Q: An arginine sits amid the strands of this site, with an aspartate and a tyrosine nearby. The target is an AMIN-like domain-containing protein from Solirubrobacterales, possibly just one domain of it, and the binder is a nanobody.

Target: MVKFLPKGLVVAVALLPAFTTAPKTASPRGDAALLYDATVGCHPTFDRFVIRARYSVPGYDVRYVGRIVAAPSGRPVSLLGTKRIRVAFNLAGGHNNVGTNLLAGILTPRCPNLVQVKETGDYEGTVSFGLGVRRMSGFRVFELTNPTRVVIDVAH

Starting nanobody: EVQLVESGGGLVQPGGSLRLSCAASGFTVSDAPMSWVRQAPGKGLEWVSYISNGRGSTNYADSVKGRFTISRDNSKNTLYLQMNSLRAEDTASYYCAREGDDAIGLDVWGQGTLVTVSS

A model of the two together, with the target as the first chain:
Amino acid sequence: MVKFLPKGLVVAVALLPAFTTAPKTASPRGDAALLYDATVGCHPTFDRFVIRARYSVPGYDVRYVGRIVAAPSGRPVSLLGTKRIRVAFNLAGGHNNVGTNLLAGILTPRCPNLVQVKETGDYEGTVSFGLGVRRMSGFRVFELTNPTRVVIDVAH
Amino acid sequence: EVQLVESGGGLVQPGGSLRLSCAASGFTVSDAPMSWVRQAPGKGLEWVSYISNGRGSTNYADSVKGRFTISRDNSKNTLYLQMNSLRAEDTASYYCAREGDDAIGLDVWGQGTLVTVSS
Repeated sequence: MVKFLPKGLVVAVALLPAFTTAPKTASPRGDAALLYDATVGCHPTFDRFVIRARYSVPGYDVRYVGRIVAAPSGRPVSLLGTKRIRVAFNLAGGHNNVGTNLLAGILTPRCPNLVQVKETGDYEGTVSFGLGVRRMSGFRVFELTNPTRVVIDVAH
Repeated sequence: EVQLVESGGGLVQPGGSLRLSCAASGFTVSDAPMSWVRQAPGKGLEWVSYISNGRGSTNYADSVKGRFTISRDNSKNTLYLQMNSLRAEDTASYYCAREGDDAIGLDVWGQGTLVTVSS
């Protein structure tokens, strides 16, 4: 299913992780990352959230949670959908040298399960998001290069 | 029908500049993320540059940072690659491509335009 080249420059020949509901974590691969773009794509059997980074692959912690709160305030964040995945990127920032936020704050795709993504914090080297989903399905996390990305797929 | 058509390639001396154009039809160029990808003779594909939909955030391969600039002109529905300080290793066919619905793969490609950097 994964293409090696012309239409799929982003994918190496590797098995993708299995979909599970367990948390997925990774340490940062280098110095601080700059997160500059966030997108969502709807697929026949899963929905895909992609964060693009400069400099290095950030650390991450991705897990189902009972509620999403903003950082640093701790205020509840409302999301579409009935279940929540928290995405935290560590050793990362989402703003340029003058403080301009580089990321879209809210994405509302018309996907079967993932129905909203909100940025919930960009504070003290952590950039966080809340994912609103309709049901608690398995998810997977993997990394791609050229450009550097962290990809989160949520199964239907 | 969705199409991408590149132009602006040619022969240039080392240190020279070229601007490649990529005319889009069948979709609005700002509605999808876009990339430039190149293929040197006898080599595999190499990603060169990326521009996001809407917001225009950009990224570059290390080999071209500081020398190449990706941009688009929405009024002309056209993507550009400004290439400065060209080197022999920049010799390649250059393709523009649109990010597909899977949010990571490139689903529409142009025919390519050849850039030859030679003294």

How do they meet?

A: All structures and binding effects here are computed estimates, untested by experiment. Numbering runs sequentially along each chain, without an antibody scheme. The binder's CDR2 lies against target Y36, D37 and R54, CDR3 reaches target H43 and R48, and both loops meet that central arginine, R52. Each variant is compared with the template, the best design so far.

Q: What do the replacements Y50L in CDR2 and I104V in CDR3 do?

A: They are predicted to be strongly deleterious. In the template, Y50 packs against target Y36 and R52 and hydrogen-bonds to D37 and R52, while I104 touches target R48, V50 and L144. Leucine cannot make those bonds and valine has less reach, but the variant cannot be placed reliably, so the cause is uncertain.

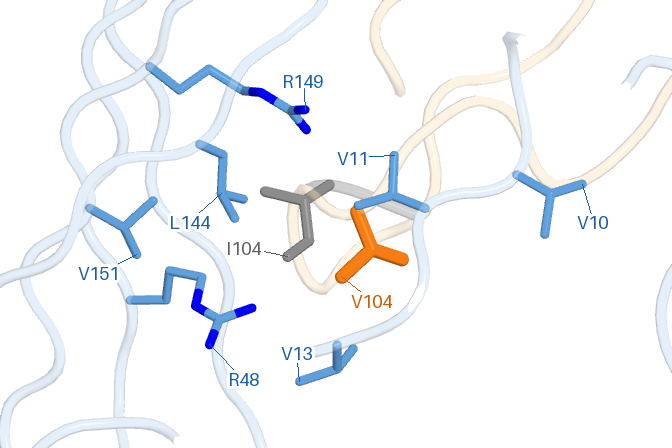
I104V near target R48, L144 and V151, with the old side chain gray, the new one orange and target residues blue. Each close-up shows one of several predicted models, with close polar atoms joined by dashes; the text follows the consensus of the predictions, so the two can differ.

Q: And T58W in CDR2, with D101Y, A103S and L106D in CDR3?

A: The calculation disfavors them. Binder T58 and A103 bond through their backbones to target R54 and R52 respectively, and D101 only grazes the target. No dependable complex emerges, though putting a charge where L106 meets the greasy target L9 could be costly.

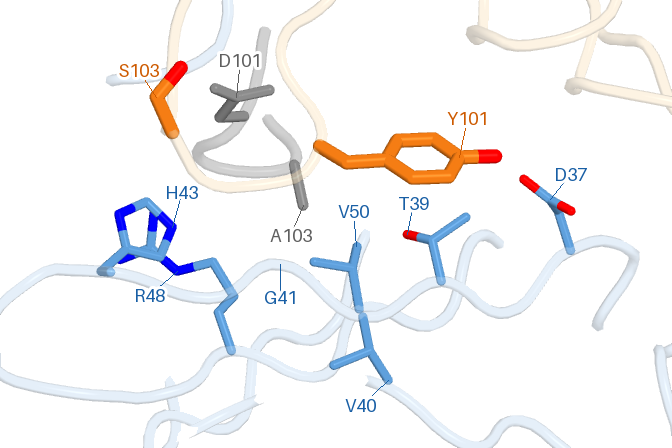
A103S and D101Y, overlaid on the earlier pose, near target T39, G41 and H43.

Q: What about R55D and S57T in CDR2, plus D101Y and A103D?

A: This set is expected to hurt badly, and its placement is uncertain. Binder R55 hydrogen-bonds to the target backbone from N101 to L103, and S57 to that of Y36. Aspartate at 55 is shorter than arginine and cannot donate such bonds, which is one possible explanation.

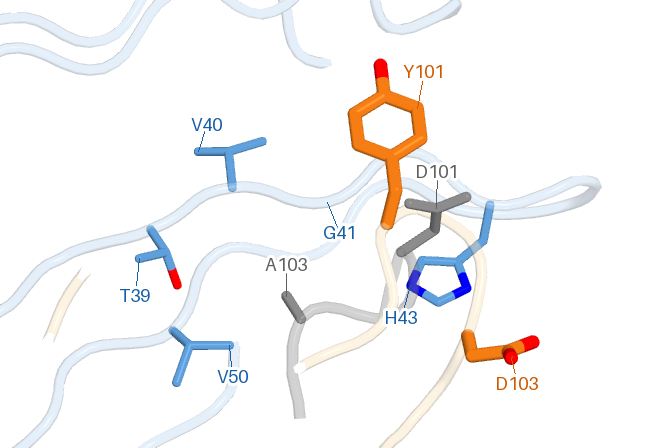
A103D and D101Y, overlaid on the earlier pose, near target T39, H43 and V50.

Q: How do the CDR3 neighbors D101R and D102Y fare?

A: They are heavily disfavored by the calculation. Binder D102 rests on target H43 and bonds through its backbone to H43 and R48. Removing both acids and adding an arginine may make the loop too positive near target R48, but there is no trustworthy pose to confirm it.

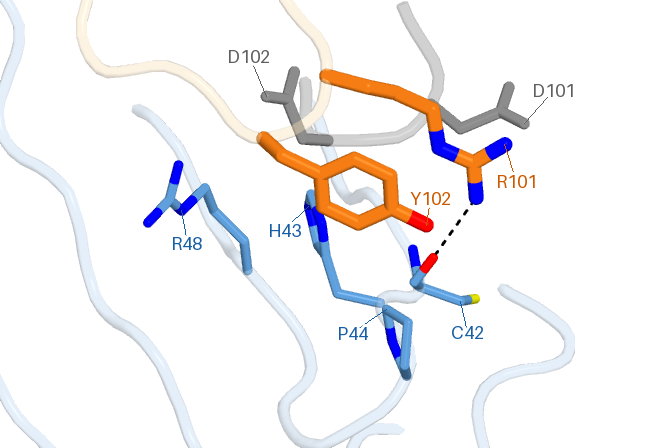
D102Y and D101R beside target H43, P44 and R48.

Q: Y50I with D102F?

A: The prediction is sharply deleterious. Both replacements exchange a polar group for hydrocarbon, and isoleucine cannot reproduce the bonds from Y50 to target D37 and R52. With the new contacts unresolved, neither can be singled out.

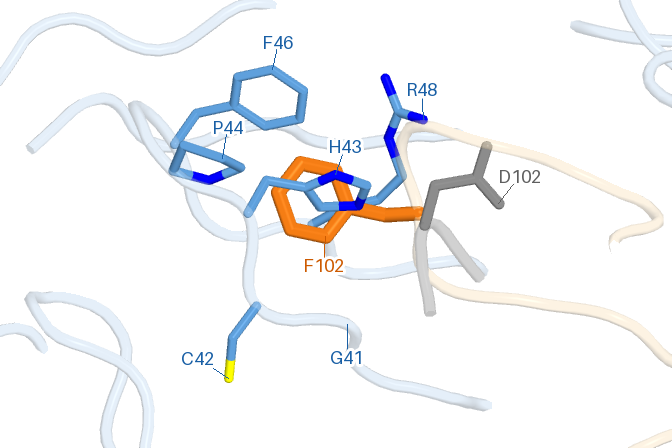
D102F, overlaid on the earlier pose, near target H43, P44 and R48.

Q: What happens with R55W and L106E?

A: Binding is expected to suffer greatly. Tryptophan lacks the flexible, branched donor group that R55 offers the target loop around L102, and glutamate is a poor partner for target L9. Both are inferences, since the model settles on no clear arrangement.

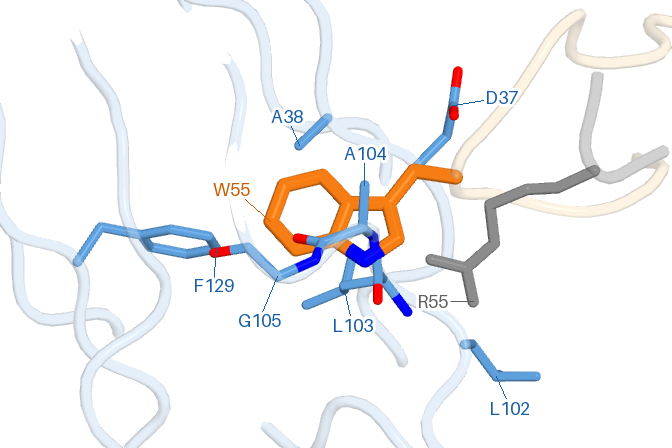
R55W, overlaid on the earlier pose, near target D37, L103 and A104.

Q: Suppose S57D is combined with D101G, D102N and I104V.

A: The calculation strongly disfavors that, and leaves the pose in doubt. S57D puts an acid where serine bonds to the backbone of target Y36, next to the acidic D37. The other replacements may loosen CDR3 and thin its packing against target L144.

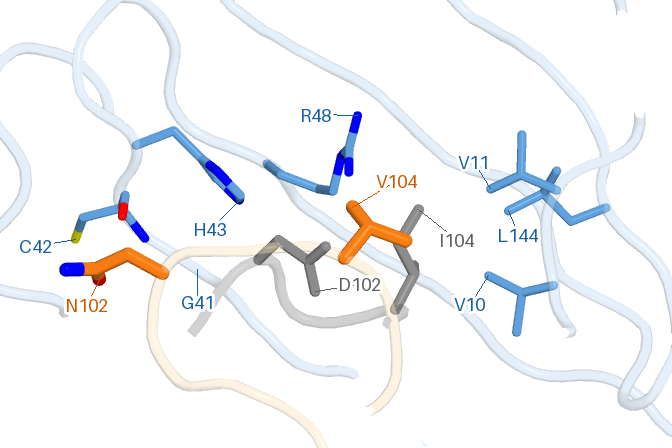
I104V and D102N, overlaid on the earlier pose, near target H43, R48 and L144.

Q: What of N59E in CDR2 and A103Q in CDR3?

A: The pair is predicted to be beneficial and becomes the template. E59 trades a hydrogen bond to target Y36 for a salt bridge with target R54. Q103 keeps alanine's backbone bond to target R52, while its longer side chain packs against H43, R48 and V50 and hydrogen-bonds to H43 and the G41 backbone. An amide on a flexible stem seems to suit this partly polar patch, though either replacement could supply the gain. Elsewhere, binder T58 loses its backbone bond to target R54.

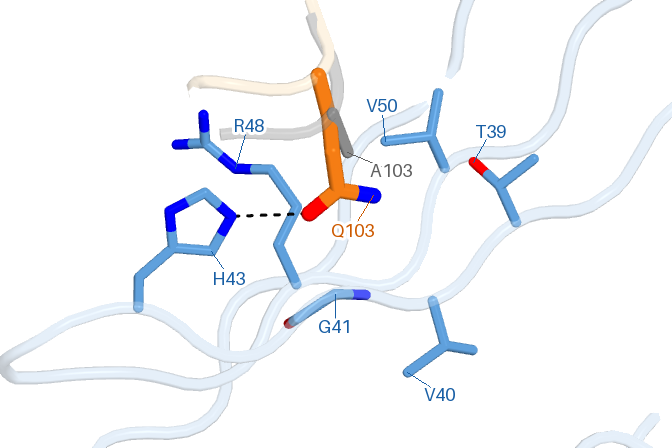
A103Q among target G41, H43, R48 and V50.

Q: Now S52A and R55V in CDR2, with E99D and D107N in CDR3?

A: They are expected to hurt considerably. Binder S52 and R55 only brush the target in this template, and D107 makes no lasting contact. E99, however, forms a salt bridge with target R52, which the shorter aspartate may struggle to reach. The variant's placement is too uncertain to tell.

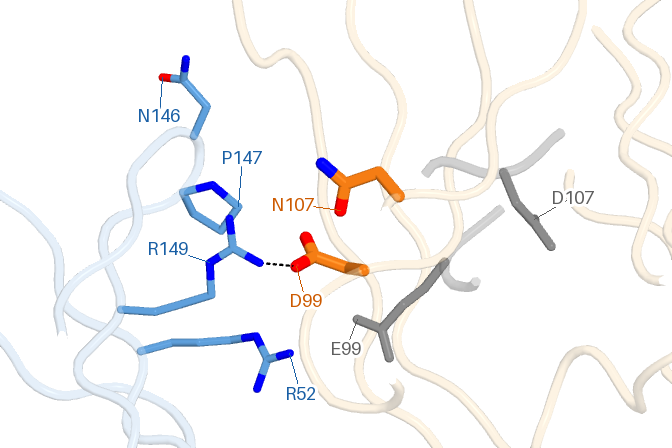
E99D and D107N near target R52, P147 and R149.

Q: And E99Y, D101L, D102A and L106Q, all in CDR3?

A: This variant is predicted to be severely deleterious, with no reliable complex. Tyrosine cannot preserve the salt bridge to target R52, and the loop sheds three acids opposite an arginine-rich surface. Lost charge pairing is a plausible cause.

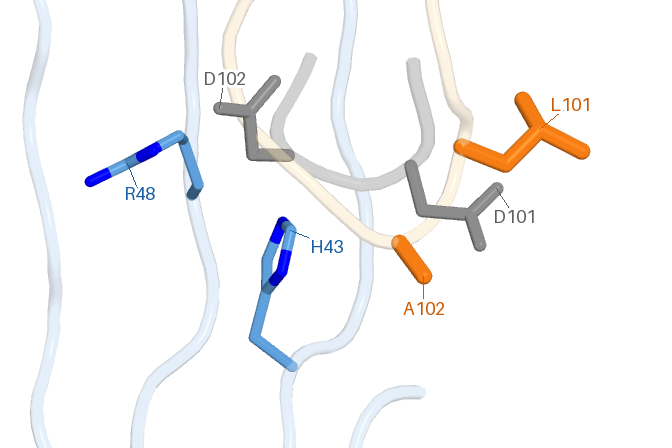
D102A and D101L, overlaid on the earlier pose, near target H43 and R48.

Q: What about D101S, D102E, Q103Y and I104L?

A: The calculation disfavors them by a wide margin. A rigid ring may not fit where Q103 bonds to target G41 and H43, and leucine branches differently from I104, which lies against target R48 and L144. The new contacts cannot be established.

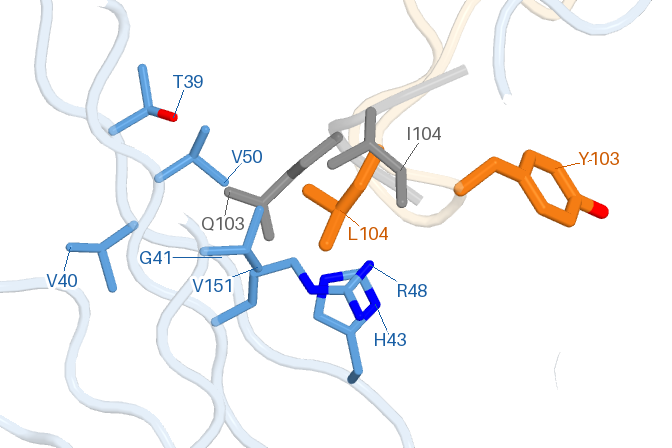
Q103Y and I104L, overlaid on the earlier pose, near target G41, H43 and R48.

Q: How does R55V do alongside D102F, I104W and L106V?

A: It is expected to hurt a great deal in that company. Binder D102 and I104 make backbone bonds to target R48 and R149 respectively, and bulky rings might push the loop out of position. That remains conjecture without a credible pose.

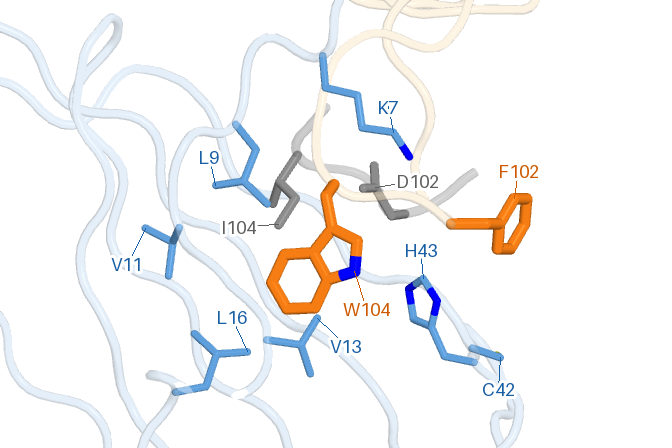
I104W and D102F, overlaid on the earlier pose, near target L9, V11 and H43.

Q: What do G54R and T58W do in the binder's CDR2?

A: They are strongly favored by the calculation and are carried forward. The contacts do not explain why: neither position touches the target steadily before or after, and Q103 loses its backbone bond to target R52. An effect on loop shape is possible. In this new template, binder R55 forms a salt bridge with target D37 and rests on L103.

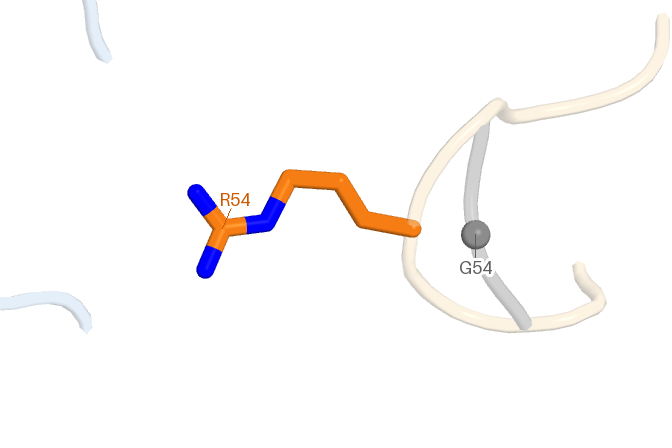
G54R, with no target residue close enough to be drawn.

Q: What about R55G with E59N, which restores the original asparagine?

A: The pair is predicted to be highly deleterious. N59 keeps glutamate's packing on target Y36 and R54 and adds hydrogen bonds to both, but glycine at 55 gives up D37 and L103. The binder shifts, and its framework L45 and W47 lose backbone bonds to target N146.

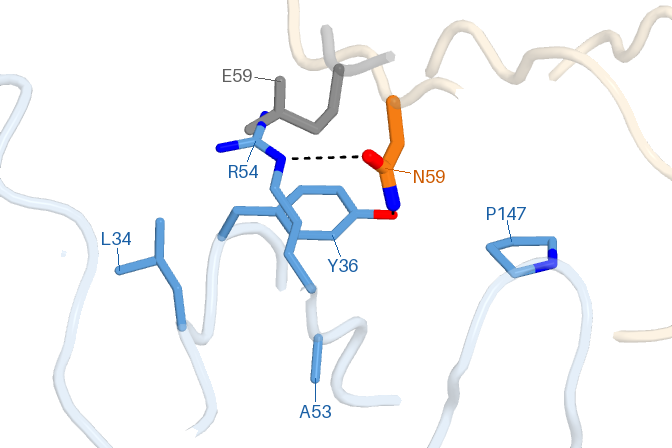
E59N near target Y36, A53 and R54.

Q: And R55G with D101G?

A: Again the expectation is that they hurt substantially. Position 101 skims target H43 either way, while the salt bridge to target D37 disappears. The binder shifts, losing the bonds to target N146 and a salt bridge from its D62 to target R54. Both variants with R55G fare poorly, suggesting that D37 needs its positive partner, although the replacement is never tested alone.

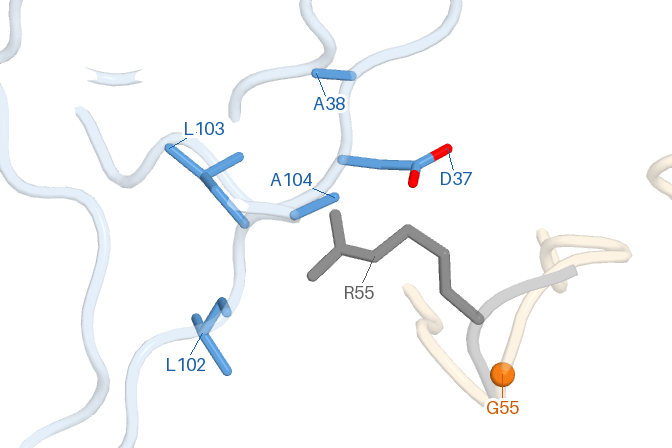
R55G near target D37, L103 and A104.

Q: What follows from P33H in CDR1, together with S57G, E59N and D101Q?

A: The combination is predicted to be beneficial and becomes the template. H33 hydrogen-bonds to target D37, where proline has no steady contact. G57 gives up serine's bond to the target Y36 backbone, N59 retains the packing at Y36 and R54 and bonds to the A53 backbone, and Q101 stays marginal. The binder shifts, and its R54 now supplies the salt bridge to target D37. Added polar pairing there may help, but no replacement is isolated. Since E59N appears here too, R55G looks the likelier cause of that earlier pair's decline.

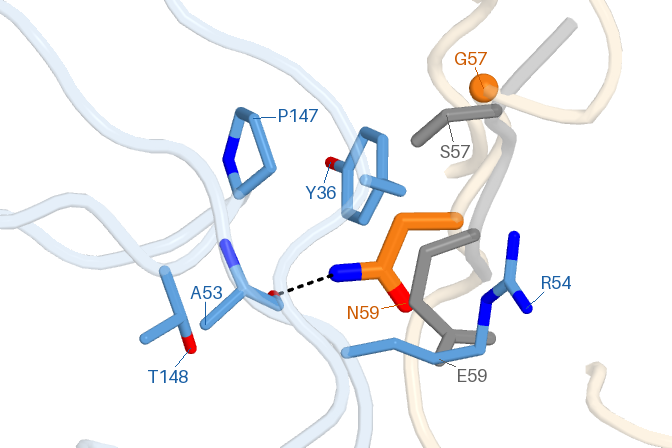
E59N and S57G, with the old binder overlaid on the new pose, near target Y36, A53 and R54.

Q: How about D102Y and L106F in CDR3?

A: The calculation disfavors them. Y102 keeps the backbone bond to target R48, adds one to H43 and packs against H43 and P44, while F106 reaches target L9. However, binder Y50 loses its bond to target R52 and its contact with P147, and N59 stops packing on target R54. Gains at the edge apparently fail to offset losses in the center.

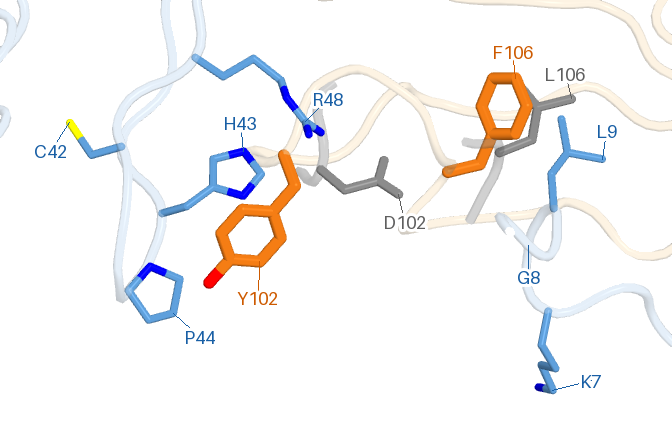
D102Y and L106F near target L9, H43 and P44.

Q: And Y50T, S52P, G56D and W58F in CDR2?

A: They are expected to hurt markedly. Threonine loses tyrosine's hold on target Y36 and R52, P52 touches Y36 where serine touches D37, and D56 loses glycine's backbone bond to target R54. F58 keeps its backbone bond to that arginine but lacks tryptophan's packing. The binder shifts and its salt bridge to target D37 breaks, so the damage may be shared.

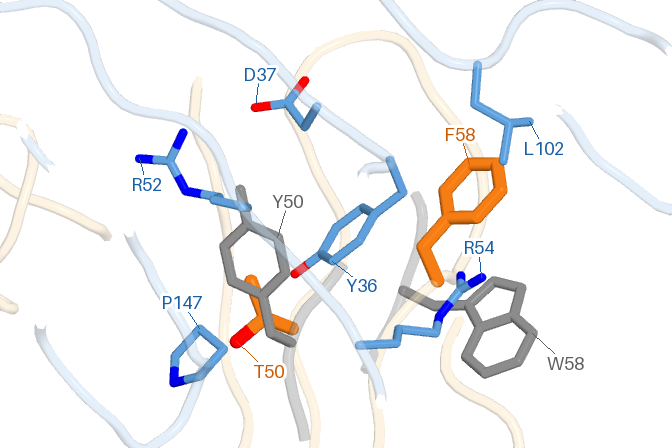
Y50T and W58F near target Y36, R52 and R54.

Q: Which design comes out best?

A: The template carrying P33H, G54R, S57G, T58W, D101Q and A103Q, with position 59 back to asparagine. It is strongly favored over the start by the calculation, and its interface is modelled with confidence.

Its sequence: EVQLVESGGGLVQPGGSLRLSCAASGFTVSDAHMSWVRQAPGKGLEWVSYISNRRGGWNYADSVKGRFTISRDNSKNTLYLQMNSLRAEDTASYYCAREGQDQIGLDVWGQGTLVTVSS

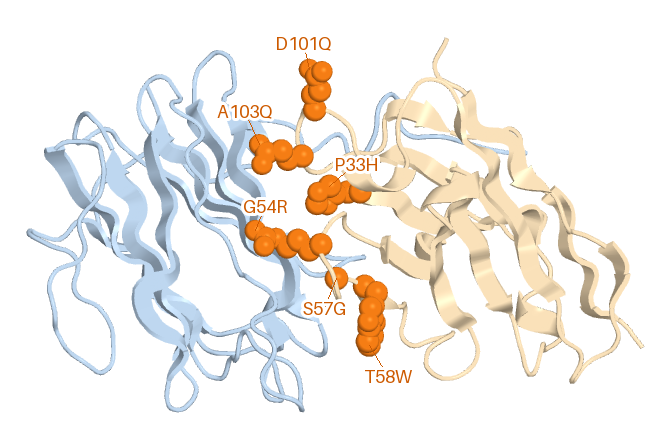
The whole final complex, target pale blue and binder pale orange, with side chains that differ from the start as orange spheres.

Q: What does this target want from a binder?

A: The predictions favor complementary charges around the central strands: glutamate at binder 99 for target R52, and an arginine in CDR2 for target D37, supported by histidine at 33. They favor tyrosine at 50 to pack and hydrogen-bond at once, glutamine at 103 to reach target T39, G41 and H43, and isoleucine at 104 against target R48 and L144. Binder G56, W58 and N59 hold target R54, while framework W47 and W109 cover target P147 and F4 respectively.

Variants that shrink Y50, alter E99 or I104, replace D102, especially with a ring, or remove R55 are all disfavored. Because every replacement comes with others, these are patterns in the predictions, and no single position's contribution is established.